# Substitutions in a nanobody designed against a clostridial L-serine deaminase

The target is L-serine deaminase from Clostridium, possibly a single domain of it. The binder is a 119-residue nanobody. All structures and outcomes here are computational predictions, untested by experiment.

Target sequence: MDISIMDVIGPVMIGPSSSHTAGAARLGGAARALCGKTFNRAEFGLHGSFAKTYRGHGTDLALLAGIIGMSPEDGRIPDAFQIAAEQGLTWKFFEKQMEGVHENAVEIRLFDGEEQVLCMVGSSIGGGRIMINDLNGCRIDLSAELPAIVISHMDRKGMIHQITSVLLDEDMNVGTLKLTRNTKGEHALSIIEVDESVDDKILERLRRIPDVLSVQAVQI

Starting nanobody: QVQLVESGGGLVQAGGSLRLSCGASGTLVIFDRMGWYRQASGKQRELVASISDNGITDYADSVKGRFTISRDNAKNTVYLQMNSLKPEDTAVYYCKADGKIGRGPSEYWGQGTQVTVSS

A model of the two together, with the target as the first chain:
Amino acid sequence: MDISIMDVIGPVMIGPSSSHTAGAARLGGAARALCGKTFNRAEFGLHGSFAKTYRGHGTDLALLAGIIGMSPEDGRIPDAFQIAAEQGLTWKFFEKQMEGVHENAVEIRLFDGEEQVLCMVGSSIGGGRIMINDLNGCRIDLSAELPAIVISHMDRKGMIHQITSVLLDEDMNVGTLKLTRNTKGEHALSIIEVDESVDDKILERLRRIPDVLSVQAVQI
Amino acid sequence: QVQLVESGGGLVQAGGSLRLSCGASGTLVIFDRMGWYRQASGKQRELVASISDNGITDYADSVKGRFTISRDNAKNTVYLQMNSLKPEDTAVYYCKADGKIGRGPSEYWGQGTQVTVSS
């Protein structure tokens, strides 16, 4: 009996961790990381090419896998719908026309019941890379290729000084720093990319600064 | 029902090492933050170390440089490597995990494992 090489090499089993779906999983992971609260419902508004290709295939699985905590290479991604449902998450996907975004853009909204706890617009820009375009109505344009700290705070004099003083004390090297205002004199986001891994000591020190509302980190 | 199961505790001489592990059973839940707390006899339970699902760590000052926390998200498992152990590290060590999905915060605790460091 001859056993051909094809008999011992079965079909190639490719999980949803290909470069085409890795960006979607990273977008879900970014939304999860930037959400400072628990959630039980997710809405995905898909633009352009995402809207045309998402159904029942790699993109929708990868997006959901990311928000439930799976990395892009997680072997359980094919089961993401079942796993999410067993955790009590509900979700929907729909087409959404968006202006000024990449053709592979998604708006991710997370809810605790009827309360929206996150709104993120992000794009998969190829090669597994992403861009976080908007967070809760503020344009941020964050690639997350470096560890990033995202600070929601009141728009007050001296906020950047206090934030950077903590980073200096913790020996963090700032790669980029961006301040974006949602409403002048009310709320702002500070987005800081750093060279070092972020630990919780740094985040807790930042949270203690007066008029800081939330601090999250993206390390994907 | 979610159950956290600790292992790796025991008796060790000062200067020695132990590795604790904690895994979840009976669930497909992917936890947000996992960590270790300890309670010495007559004292309040205190944080030893914790780690988020994206690798953000927190350590008590008393264990920095000696203890290392890590996790394997695919296995829902968290580890605590304890080096240069001291008698004051003697305690019951409890695993804790937090849920991210659900209405409001949720937390899960293990039964604890005894660590005893002799002089």
């Amino acid at each position: 009996m001859d056993i051909s090489i094809m008999d011992v090499i079965g079909p190639v089993m490719i999980g949803p961790s290909s470069s085409h779906t890795a960006g979607a999983a990273r977008l879900g992971g970014a939304a999860r990381a930037l959400c400072g609260k628990t959630f039980n419902r997710a809405e995905f508004g898909l633009h352009g090419s995402f809207a045309k290709t998402y159904r029942g295939h790699g993109t929708d699985l990868a997006l959901l896998a990311g928000i439930i905590g799976m990395s892009p290479e997680d072997g359980r991604i094919p089961d993401a719908f079942q796993i999410a449902a067993e955790q009590g998450l509900t979700w929907k996907f729909f087409e959404k026309q968006m202006e000024g975004v990449h053709e592979n853009a998604v708006e991710i909204r997370l809810f605790d019941g009827e309360e929206q706890v996150l709104c993120m617009v992000g794009s998969s820009i190829g090669g597994g890379r992403i861009m976080i375009n908007d967070l809760n109505g503020c344009r941020i344009d964050l690639s997350a290729e470096l560890p990033a700290i995202v600070i929601s705070h009141m728009d007050r004099k001296g906020m950047i000084h206090q934030i950077t003083s903590v980073l200096l004390d913790e020996d963090m090297n700032v790669g980029t720093l961006k301040l974006t205002r949602n409403t002048k004199g009310e709320h702002a986001l500070s987005i800081i990319e750093v060279d070092e891994s972020v630990d919780d000591k740094i985040l807790e020190r930042l949270r203690r600064i007066p008029d800081v509302l939330s601090v999250q980190a993206v390390q994907i | 029902q979610v159950q956290l199961v600790e292992s790796g505790g025991g008796l060790v001489q000062a200067g020695g090492s132990l590795r604790l592990s904690c895994g979840a059973s009976g669930t497909l839940v992917i936890f947000d933050r996992m960590g270790w707390y300890r309670q010495a006899s007559g004292k309040q339970r205190e944080l030893v170390a914790s780690i988020s699902d994206n690798g953000i760590t927190d350590y008590a000052d008393s264990v920095k440089g000696r203890f290392t926390i890590s996790r394997d998200n695919a296995k829902n498992t968290v580890y605590l490597q304890m080096n240069s152990l001291k008698p004051e590290d003697t305690a019951v060590y409890y695993c804790k995990a937090d849920g991210k999905i659900g209405r409001g915060p949720s937390e899960y605790w293990g039964q604890g494992t005894q660590v005893t460091v002799s002089s």

Numbering is sequential along each chain rather than by an antibody scheme. The target site combines a largely hydrophobic patch (F39, I68, M70, I83, L89), a loop running from C35 to F39, basic R32, and acidic D199 and D200. Initially, binder I30 and I101 rest on the patch, K100 and G102 pair with the backbone of target F39, and binder D53 and R33 form salt bridges with target R32 and D200, respectively. Each round modifies the parent, the best design so far.

## 1. D32N

D32N, in CDR1, leaves predicted affinity essentially unchanged. Both aspartate and asparagine only graze target R32, so the charge seems to contribute little in this parent. Binder I30 gains a backbone hydrogen bond to target Q87, but the parent is retained.

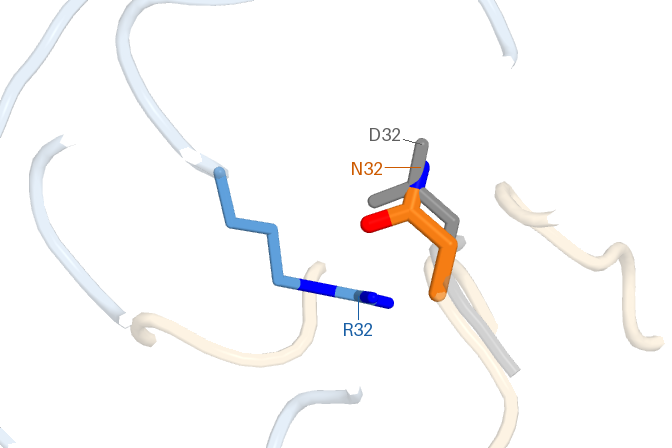
D32N beside target R32, with the old side chain gray, the new one orange and the target blue. Dashes in these pictures mark polar contacts in a single prediction; the text counts only contacts that most of the models share.

## 2. V29I + N54I + D58T

With V29I + N54I + D58T, in CDR1 and CDR2, predicted affinity increases. The longer I29 packs against target Q87, and I54 replaces a backbone hydrogen bond to target Q219 with packing. T58 removes a negative charge beside target D200 and hydrogen-bonds to its backbone. Binder D32 also gains a salt bridge to target R32, while I56 and T57 lose some contacts. Relief of repulsion is a plausible explanation, though no substitution is tested alone. This design becomes the parent.

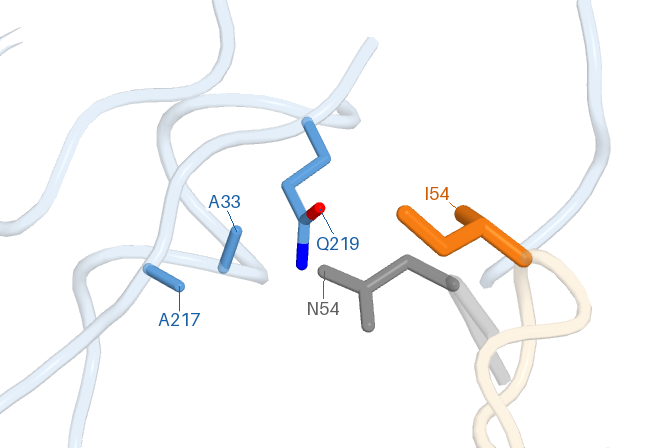
N54I with target A33, A217 and Q219.

## 3. I56T + G99D

Predicted binding is weaker with I56T + G99D. In CDR2, I56 packs against target D199, which the smaller threonine only brushes. In CDR3, D99 adds a hydrogen bond to target Q87. Lost packing or the cost of desolvating aspartate may outweigh that bond, and neither substitution is kept.

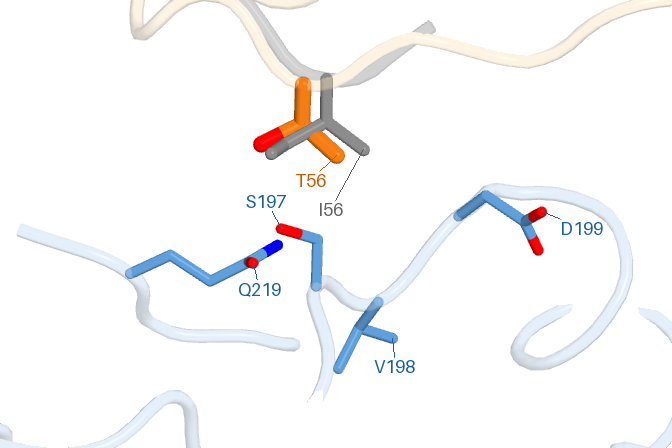
I56T with target V198, D199 and Q219.

## 4. D53L + K100N

D53L + K100N decreases predicted affinity. In CDR2, leucine packs against target R32 and G69 but cannot replace the salt bridge to R32. In CDR3, K100 packs along target R32, C35 and F39 and hydrogen-bonds to their backbones, whereas the short asparagine scarcely reaches R32. Either loss could be responsible, and the parent stands.

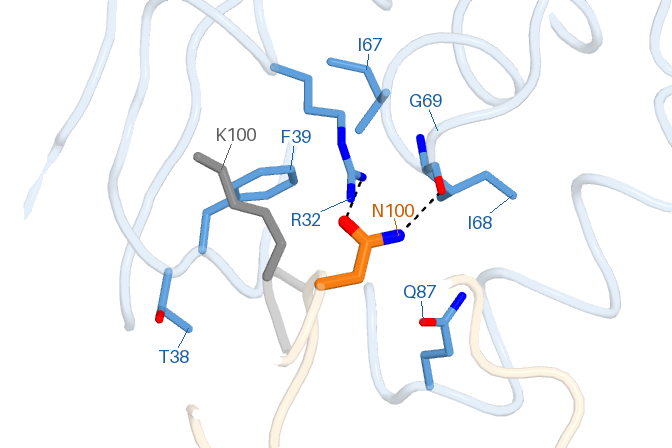
K100N with target R32, T38 and F39.

## 5. F31G + I56T

Predicted binding is much weaker for F31G + I56T, and no reliable pose emerges. The parent's F31, in CDR1, has little contact with target R32, while I56 packs on target D199. Since I56T allowed a pose in round 3, suspicion falls on glycine, which may leave CDR1 poorly supported. The pair is discarded.

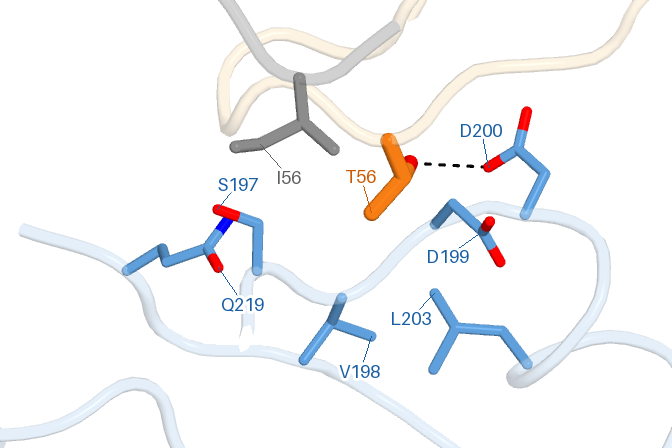
I56T with target V198, D199, D200 and Q219.

## 6. I56Y + T57S + G102A

With I56Y + T57S + G102A, predicted affinity decreases sharply, and the binder cannot be placed with confidence. In the parent, CDR2 residues I56 and T57 lie at target D199, the latter loosely, and G102 in CDR3 pairs with the target F39 backbone. Added bulk at 56 or 102 might disturb the fit, but the cause is unresolved. None is retained.

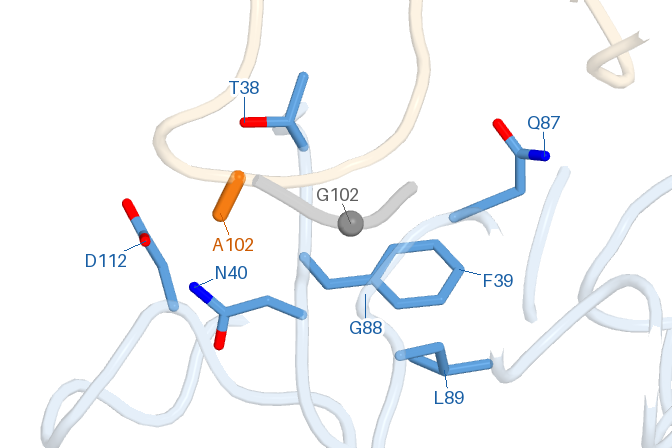
G102A, laid onto the earlier design's pose, with target T38, F39 and N40.

## 7. S50H + K100R

S50H + K100R makes predicted binding far weaker. In CDR2, histidine loses the hydrogen bond that serine makes to target D200. R100 preserves backbone pairing with target F39, but loses lysine's contacts with C35 and brings its positive charge close to target R32. Both repulsion and the lost bonds may contribute. The parent is unchanged.

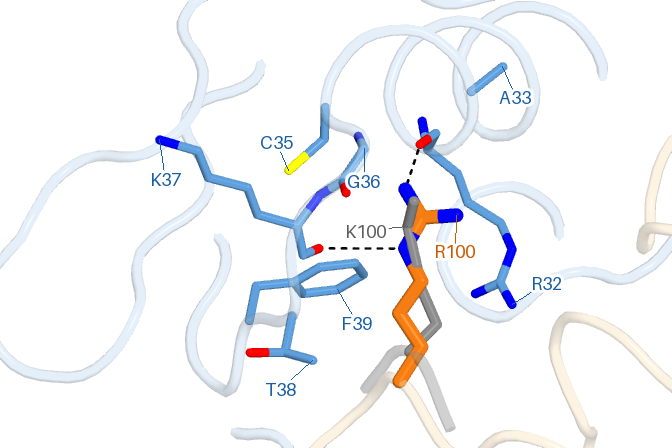
K100R with target R32, C35, T38 and F39.

## 8. G102A

G102A alone causes a large decrease in predicted affinity. Alanine keeps the backbone pairing with target F39 and adds packing on T38, F39 and N40. Despite small gains elsewhere, binder I30 loses target I83, I101 loses target I68, and D32 loses its salt bridge. In this parent, the methyl group appears to shift the binder away from other contacts, and it is not adopted.

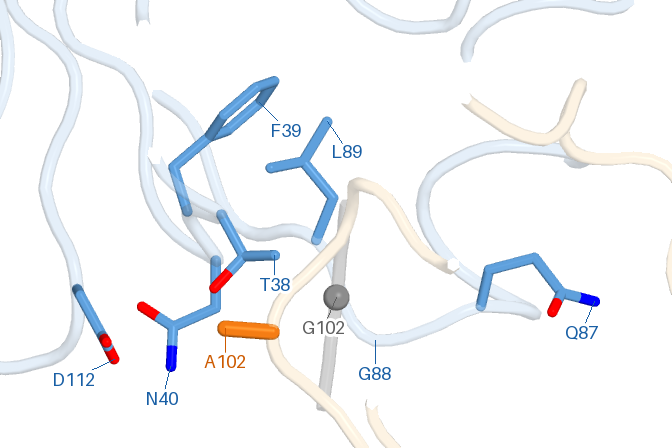
G102A with target T38, F39, N40 and Q87.

## 9. S50T + G99L

Predicted binding is stronger with S50T + G99L. Threonine preserves the hydrogen bond to target D200, and leucine, like glycine, makes only marginal contact with target T38. The contacts do not explain the gain, although either residue might steady its loop. Both pass into the new parent.

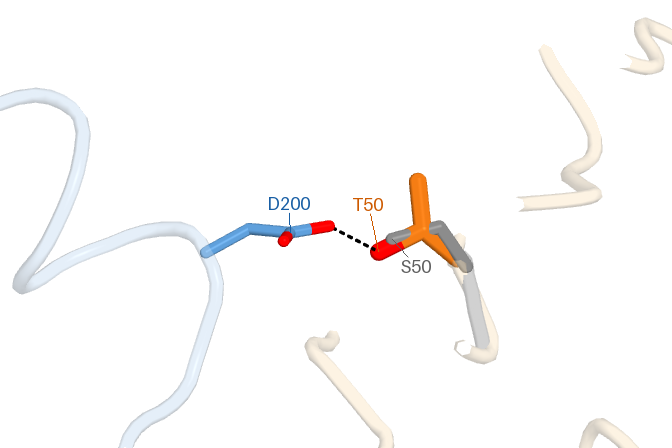
S50T beside target D200.

## 10. G102A

On the parent carrying T50 and L99, G102A increases predicted affinity. Pairing with target F39 persists, and both the A102 backbone and binder R103 gain hydrogen bonds to target N40. Binder I30 loses contact with target G69, and K100 its bond to target R32, but the contacts lost in round 8 survive. The preceding substitutions may position CDR3 to accommodate the methyl group, so alanine's value depends on context. It is carried forward.

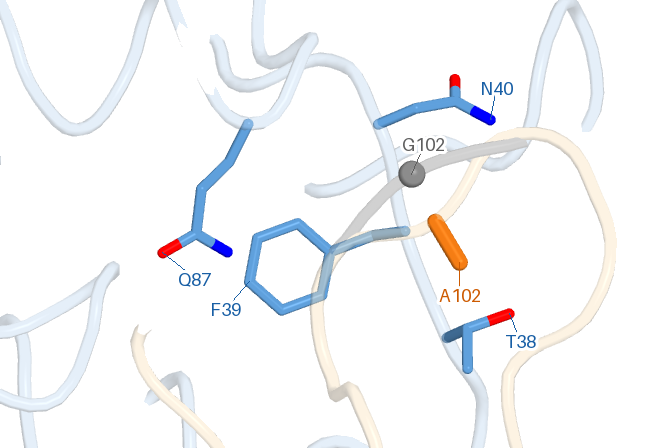
G102A with target T38, F39, N40 and Q87.

## 11. F31Y + D53E + A102D

F31Y + D53E + A102D greatly decreases predicted affinity. The binder adopts a different pose, in which Y31 has no stable target contact and E53 still forms a salt bridge with target R32. D102 hydrogen-bonds to target Q216 instead of F39 and N40. A charged side chain may fit poorly where the backbones meet, though its effect is not isolated. The parent is kept.

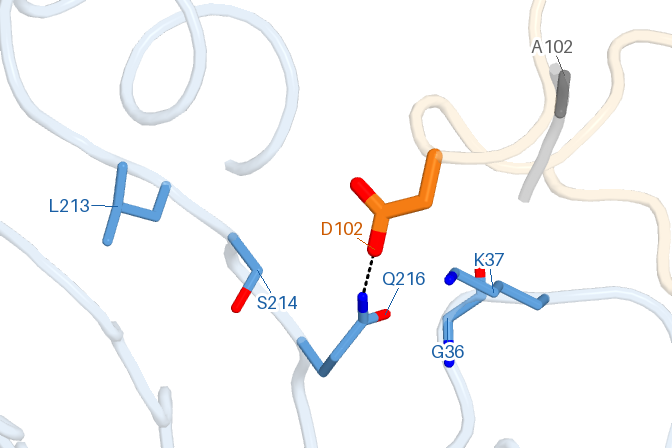
A102D, with the old binder laid onto the new pose, near target K37, S214 and Q216.

## 12. F31E + D32Y + T58R

Predicted binding is far weaker with F31E + D32Y + T58R, which yields no trustworthy pose. The substitutions remove an aromatic ring from CDR1, the acid paired with target R32, and the threonine lying against target D200 and K201. Arginine could complement D200 but might repel K201. The effects cannot be separated, and all are dropped.

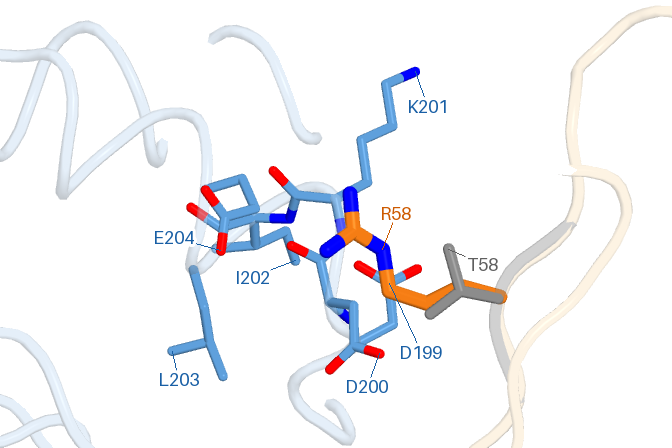
T58R, laid onto the earlier design's pose, with target D199, D200 and K201.

## 13. I30K + K100F

For I30K + K100F, predicted affinity decreases steeply and the pose is uncertain. Lysine introduces charge where I30 packs against hydrophobic target I68, M70 and I83. Phenylalanine lacks the amine with which K100 can bond to the target C35 backbone. Either mismatch could suffice, and the parent remains.

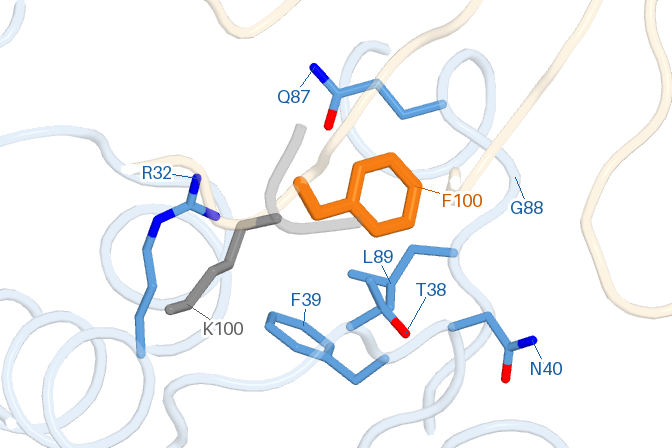
K100F with target R32, T38 and F39.

## 14. L99I

L99I leaves predicted binding about the same. Both isomers barely reach target T38. Binder I30 and A102 gain packing on target G69 and T38, respectively, while K100 loses packing on F39. The side chain's branching seems unimportant here, and leucine stays.

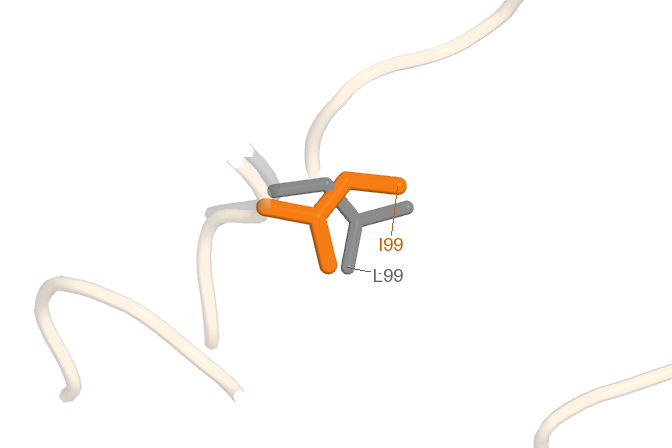
L99I, with no target residue near enough to be drawn.

## 15. T50Y + L99N

With T50Y + L99N, predicted binding is much weaker. Tyrosine loses the hydrogen bond to target D200, as histidine did, and N99 only skims target T38 and Q87. CDR1 gains some packing, but I30 loses target I83 and Q87, and D32 loses its salt bridge. A ring at 50 may be too bulky, though asparagine may share responsibility. Neither is kept.

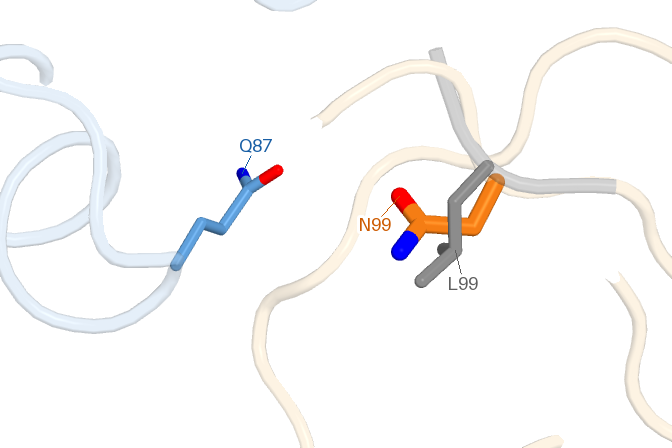
L99N beside target Q87.

## The final design

The best design comes from round 10 and carries V29I + S50T + N54I + D58T + G99L + G102A. Its interface is modelled with confidence, and its predicted binding is far stronger than that of the starting nanobody.

Final sequence: QVQLVESGGGLVQAGGSLRLSCGASGTLIIFDRMGWYRQASGKQRELVATISDIGITTYADSVKGRFTISRDNAKNTVYLQMNSLKPEDTAVYYCKADLKIARGPSEYWGQGTQVTVSS

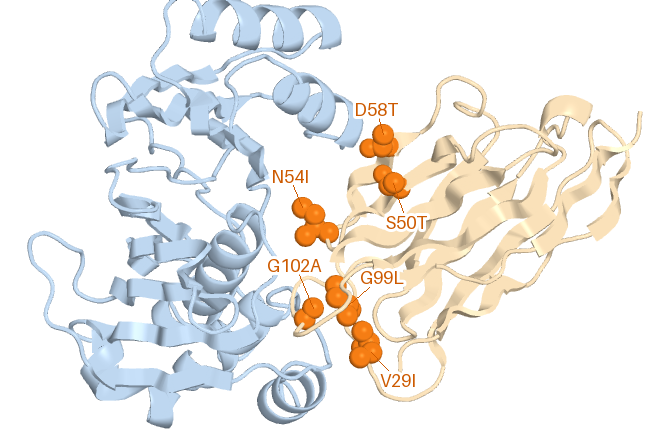
The final complex, with the target pale blue, the binder pale orange and side chains that differ from the start as orange spheres.

## What the target asks of a binder

The predictions favor aliphatic side chains at binder 30 and 101 against the hydrophobic patch, and isoleucines at 54 and 56 against target Q219 and D199. Target R32 is met by aspartates at 32 and 53. Target D200 is met by binder R33 and small hydroxyl-bearing residues at 50 and 58. In CDR3, the favored arrangement is lysine at 100, reaching the target C35 backbone, with residues 100, 102 and 103 hydrogen-bonded along target F39 and N40. Leucine or isoleucine suits 99, and alanine at 102 helps only in the design with T50 and L99.

The predictions disfavor rings at 50, charge at 30, 58 or 102, and replacement of F31, D53, I56 or K100. These cautions rest on combined substitutions, so they apply less certainly to any single position.